The starting design is a 90-residue minibinder set against SecB, a bacterial protein-export chaperone. Its second strand pairs with two stretches of target backbone, and its helix and neighbouring strands add side-chain contacts. Every structure and binding effect described here is computed, and none has been measured.

Target: MRHRITPKEYNRILEGLQPIIVSLNSLSAWVDRENAFEMDTTLSAECKDATFVQGGENVVVIASYRCRVRKGRKVILKIDATYRVEFSSEEPFSDEFFDTYKESSLQLLLWPFFRELVYDITSKMYIPPLVLPFQIVYQPPKE

Starting design: QEKEIEVEIDDEDLENLKYLYGVFNFKEQEIKGDTITFKGKGYFFASDDDDDEDYDFVELDVTITAKNYSQAEAQELLPKTLQEVIEELN

Binder residues G22 and F24 hydrogen-bond, backbone to backbone, with target Y138 and I136. Further along, binder K27, Q29 and I31 do the same with target A45, L43 and T41. Below, residues belong to the binder unless marked as the target's or SecB's. The starting design is the first lead.

## Design 1

The swaps are F45->Y/D56->Y/Q83->T. F45 rests against target I5, T6, P7 and Y10, and D56 forms a salt bridge with target R2. Q83 touches target Y138 and hydrogen-bonds to the backbone of target Q139.

The predicted effect on binding is essentially nothing, so the current lead stays. Y45 keeps only target P7, Y56 hydrogen-bonds to target R2, and T83 keeps only target Y138. The lost contacts may matter little, or be offset by new ones.

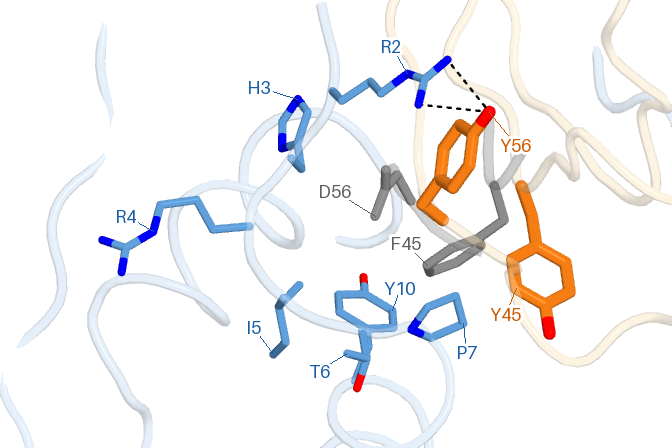
F45->Y/D56->Y near target R2, P7 and Y10, with old side chains gray, new ones orange and target residues blue. In every panel, a dashed line is a polar contact in that particular model; only those that persist from model to model count as bonds in the text.

## Design 2

In F24->P/F26->N/E87->N, F24 pairs with target I136, F26 contacts target P133 and I136, and E87 touches target P141.

My read is a probable large loss in predicted affinity. The model finds no reliable placement for the binder. Proline lacks the backbone NH used in strand pairing, and asparagine gives up a hydrophobic ring. Either could be responsible, though neither is tested alone.

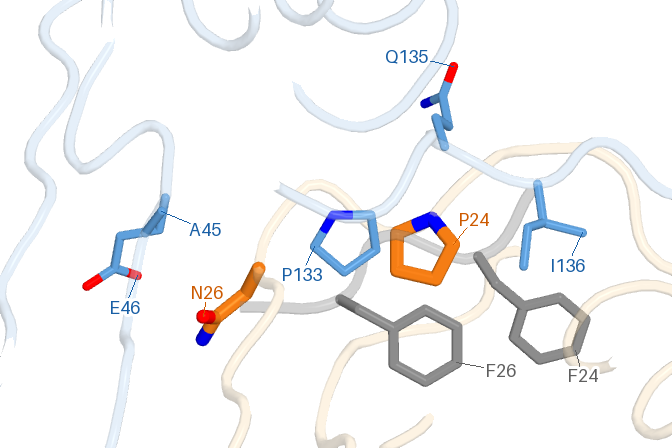
F24->P/F26->N laid onto the earlier design's pose, near target P133, Q135 and I136.

## Design 3

Next comes L20->H/E28->L/L82->Q. L20 grazes target Y138 and P140, E28 lies against target T42, and L82 meets target I136.

The binder's predicted hold is far weaker, again without a trustworthy pose. Putting polar glutamine against a hydrophobic target residue is one plausible cause, but the three swaps cannot be separated.

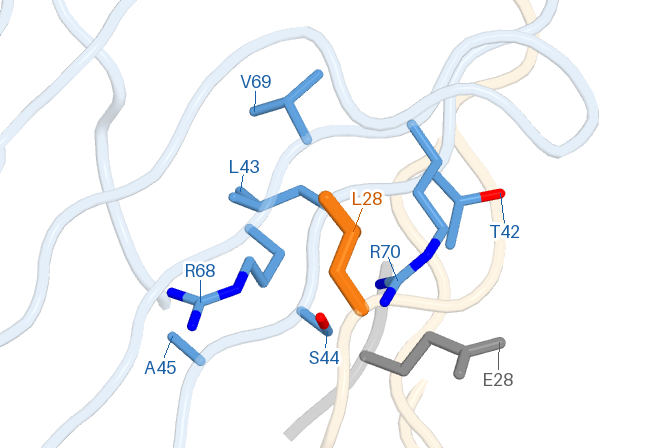
E28->L laid onto the earlier design's pose, near target T42, L43 and S44.

## Design 4

Q83->H changes only the helix residue that touches target Y138 and bonds to the backbone of target Q139.

With it in place, the binder is predicted to outbind the current lead, which it replaces. H83 stays against target Y138 and now hydrogen-bonds to the backbone of target V137. A ring that both packs and bonds probably suits this spot better than glutamine or the shorter threonine. F26 also shifts from target I136 toward target A45 and W111.

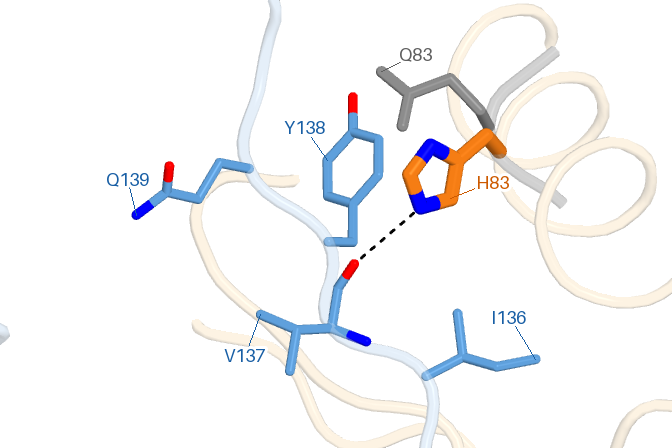
Q83->H beside target V137, Y138 and Q139.

## Design 5

In I31->S/Y55->I/V58->L, I31 pairs with the backbone of target D40 and T41. Y55 leans on target P7, and V58 brushes target R2.

This set underperforms the current lead in the prediction. S31 pairs only with target T41, I55 hardly reaches target P7, and L58 has no stable contact. Serine favors strands less than isoleucine does, so the pairing may fray, although the lost ring at 55 could also matter.

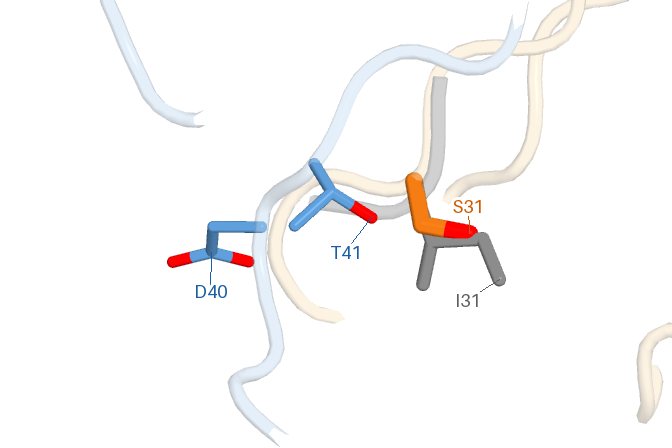
I31->S beside target D40 and T41.

## Design 6

The swaps are L20->D/F57->Y/K80->P. L20 lightly touches target P7, Y138 and P140, F57 sits against target T100, and K80 makes no lasting contact.

As modelled, they enhance binding, and all three enter the current lead. D20 settles against target P140, while P80 stays off the target. Y57 keeps its packing and adds a hydrogen bond to the backbone of target T100. That bond is an appealing explanation, but no design isolates it.

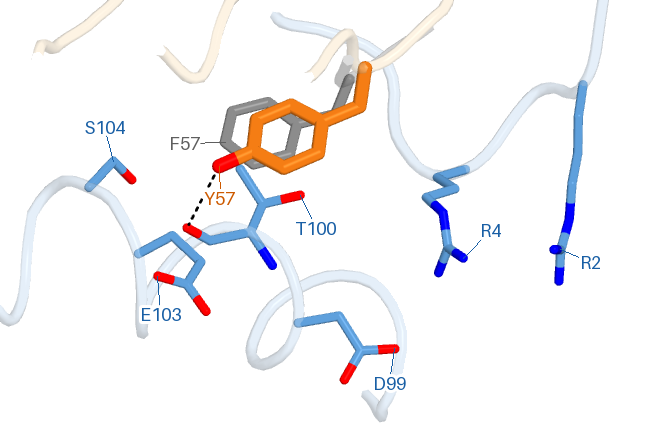
F57->Y near target T100, E103 and S104.

## Design 7

In F44->M/D56->N/L82->M, F44 lies against target Y138. D56 skims target M1 and R2, and L82 skims target I136.

These swaps sharply reduce predicted binding. M44 still meets target Y138, M82 contacts target I136, and N56 remains peripheral, but F26 loses target A45 and W111. Flexible methionines may support the interface less well than the originals, though the contacts hardly explain so large a drop.

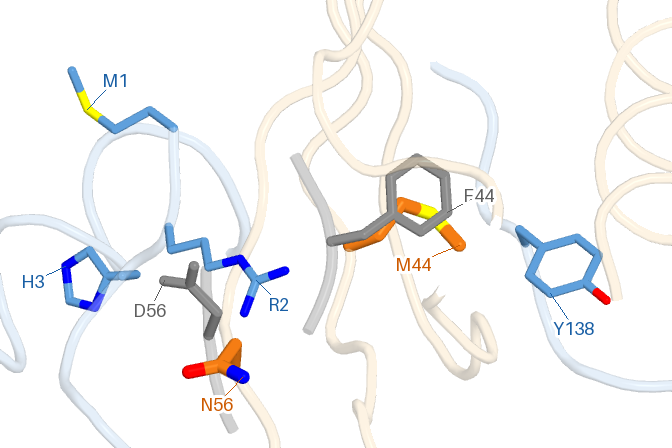
F44->M/D56->N with target R2, H3 and Y138.

## Design 8

Here the swaps are Y21->S/E30->K/D56->A. Y21 contacts target Q139, E30 grazes target T41 and T42, and D56 grazes target M1 and R2.

I expect no real difference in affinity, and the current lead stands. S21 makes only glancing contacts, K30 is as marginal as E30, and A56 touches target R2. These side chains probably contribute little, even with the charge at 30 reversed.

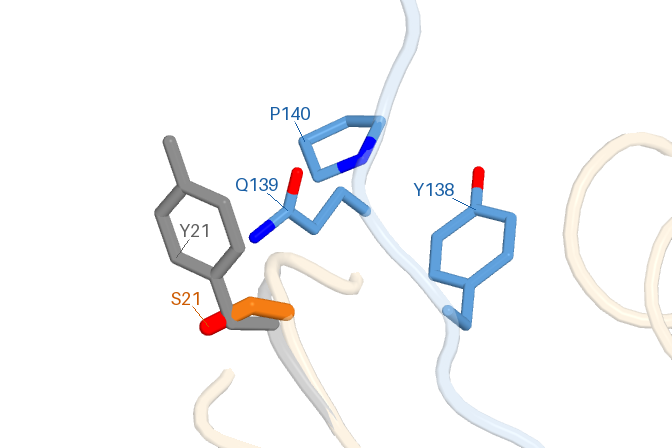
Y21->S near target Y138, Q139 and P140.

## Design 9

In E28->D/E30->K/Y43->D, E28 lies across target T42 and S44, E30 brushes target T41 and T42, and Y43 rests on target E103.

The computed hold on SecB is far weaker. The shorter D28 makes only faint contact, and D43 puts a negative charge beside target E103. N25 also loses its bond to that residue's backbone. Since E30->K was tolerated in design 8, charge repulsion and lost reach are the likelier causes.

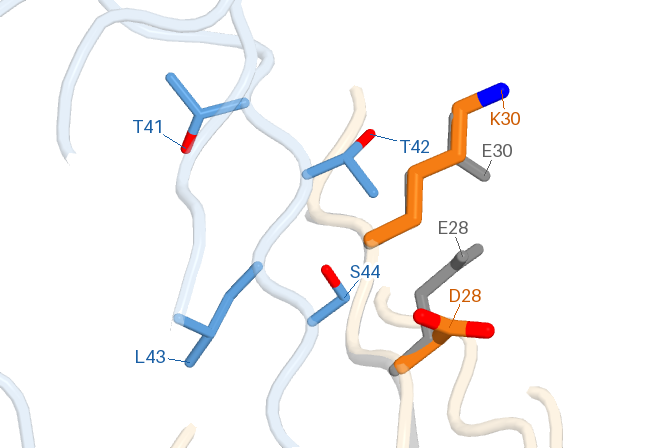
E28->D/E30->K along target T41, T42, L43 and S44.

## Design 10

Of the positions in D48->S/A66->F/I86->M, only I86 steadily touches SecB, at its Y138.

The modelled binder falls short of the current lead. M86 keeps that contact, and S48 and F66 stay away from the target, so the contacts do not explain the loss. Bulky F66 might disturb the binder's own fold.

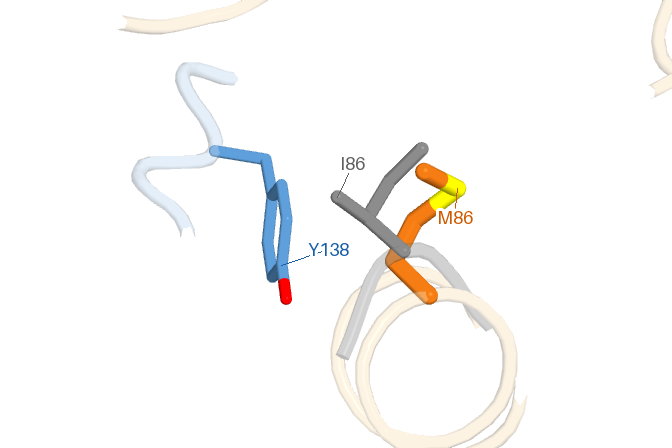
I86->M beside target Y138, with the old binder laid onto the new pose.

## Design 11

In G22->F/Q29->K/N90->F, G22 and Q29 pair through their backbones with target Y138 and L43, while N90 grazes target Y138.

This set is predicted to match the current lead and is not kept. F22 and K29 preserve the pairing and add side-chain contact with the same partners, and F90 has no stable contact. Losses at V23, F26 and E28 may cancel the gains.

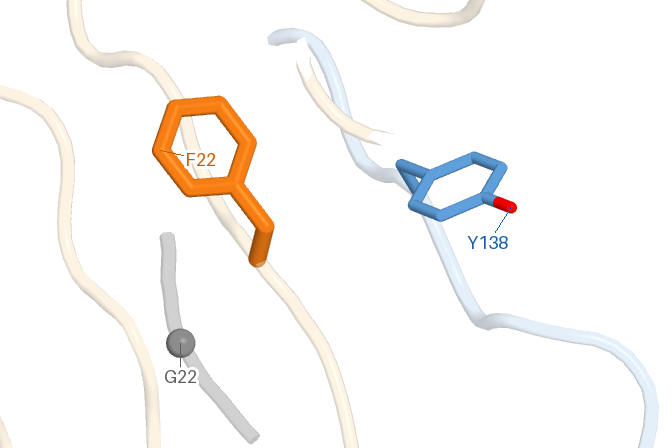
G22->F beside target Y138.

## Design 12

Y21->S now appears alone, removing the ring that touches target Q139.

In the model, it leaves binding about unchanged, and the current lead stays. S21 only skims target Y138, Q139 and P140, which suggests that this ring is dispensable.

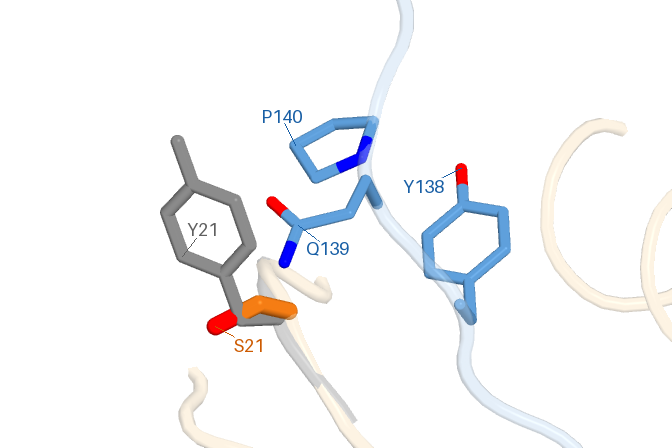
Y21->S on its own, near target Y138, Q139 and P140.

## Design 13

F45->W enlarges the ring that lies against target I5, P7 and Y10.

It does essentially nothing to predicted binding and is not adopted here. W45 additionally reaches target T6 and T100. The patch seems to accept different aromatic rings without rewarding extra size.

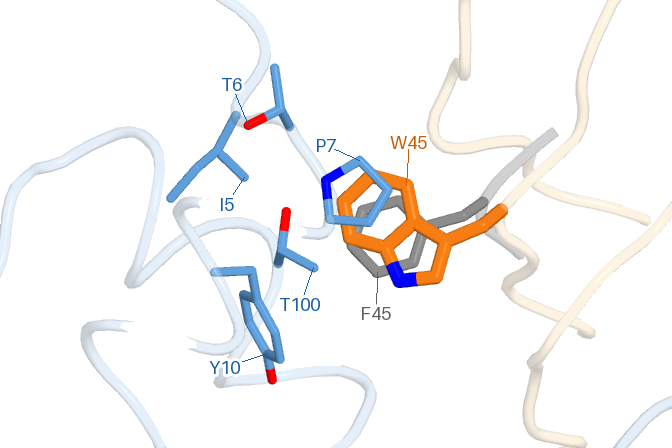
F45->W among target I5, T6, P7, Y10 and T100.

## Design 14

In G40->Y/F45->W/I86->V, G40 has no steady contact, F45 covers target I5, P7 and Y10, and I86 touches target Y138.

My read is a probable gain in predicted affinity, and this becomes the current lead. Y40 hydrogen-bonds to the backbone of target F134 and lies against target I136. W45 spans target T6, P7, Y10 and T100, and V86 keeps target Y138. Because F45->W alone was neutral, Y40 filling empty space is the likeliest reason, though V86 or the combination may contribute.

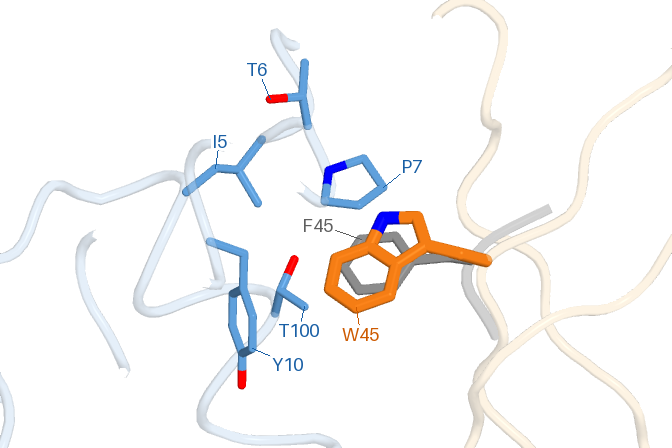
F45->W within this set of swaps, near target T6, P7, Y10 and T100.

## Design 15

D52->K/D54->E/D56->A changes three acidic residues, none of which holds a steady contact in the current lead.

The predicted hold is about the same, so the swaps are dropped. K52 and E54 remain clear of SecB, and A56 just brushes its R2. This stretch probably lies too far out to matter much.

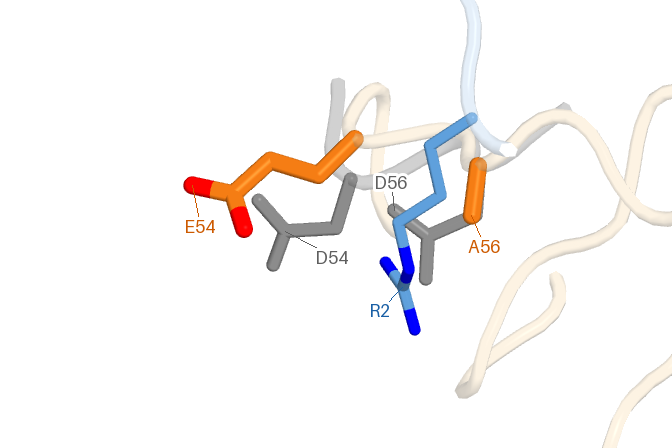
D54->E/D56->A with target R2.

## Design 16

In Y21->S/E30->K/Y43->N, Y21 contacts target V137 and Q139, E30 grazes target T41 and T42, and Y43 rests on target E103.

The binder is predicted to match the current lead, which stays. S21 keeps target Q139, K30 remains marginal, and N43 still touches target E103. Tolerance of neutral asparagine suggests that any harm from D43 in design 9 came from its charge more than from the missing ring.

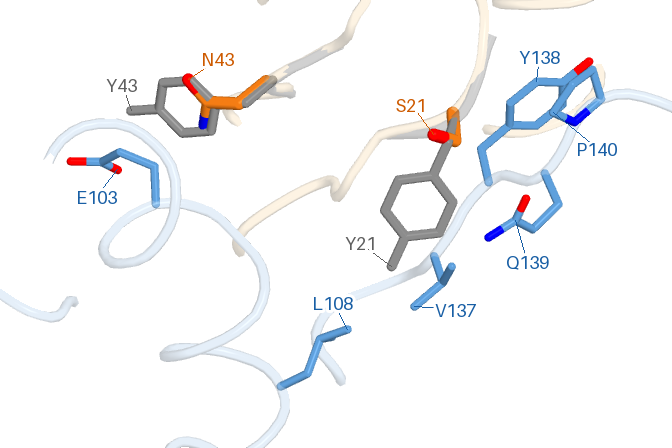
Y21->S/Y43->N near target E103, V137 and Q139.

## What SecB wants from a binder

The best design overall is design 14, which carries L20->D/G40->Y/F45->W/F57->Y/K80->P/Q83->H/I86->V. It is predicted to bind far better than the start, and its modelled interface is confident.

Its sequence: QEKEIEVEIDDEDLENLKYDYGVFNFKEQEIKGDTITFKYKGYFWASDDDDDEDYDYVELDVTITAKNYSQAEAQELLPPTLHEVVEELN

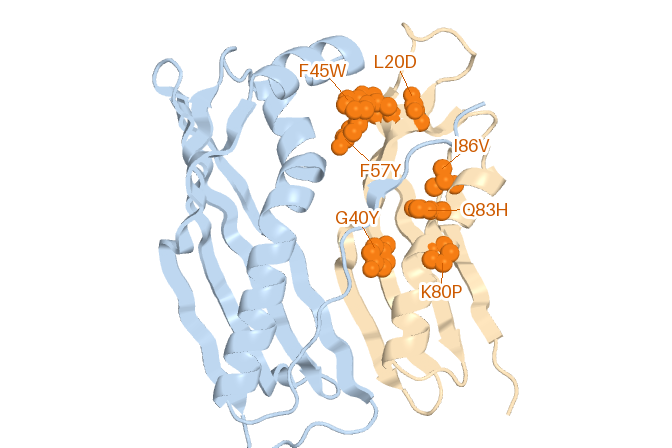
The whole final complex, with the target pale blue, the binder pale orange and side chains that differ from the start as orange spheres.

The predictions favor an intact pairing strand, with binder positions 22, 24, 27, 29 and 31 bonded to the target's backbone. Around it they favor hydrophobic side chains: F26 against target A45, W111 and P133, L82 against target I136, and F44 and V86 against target Y138.

They also favor rings that can both pack and hydrogen-bond. H83 has the clearest support, while Y40 and Y57 each arrived with other swaps. Position 45 accepts different aromatics, positions 21, 30 and 56 are permissive, and position 43 tolerates a neutral polar residue.

Changes to avoid include proline in the pairing strand, an acid at 43 beside target E103, and small or polar replacements at 26, 31 and 82. Designs that shorten E28, make it hydrophobic, or put methionine at 44, 82 or 86 are also predicted to bind worse. All these cautions come from combined swaps, so the blame on any one residue remains an inference.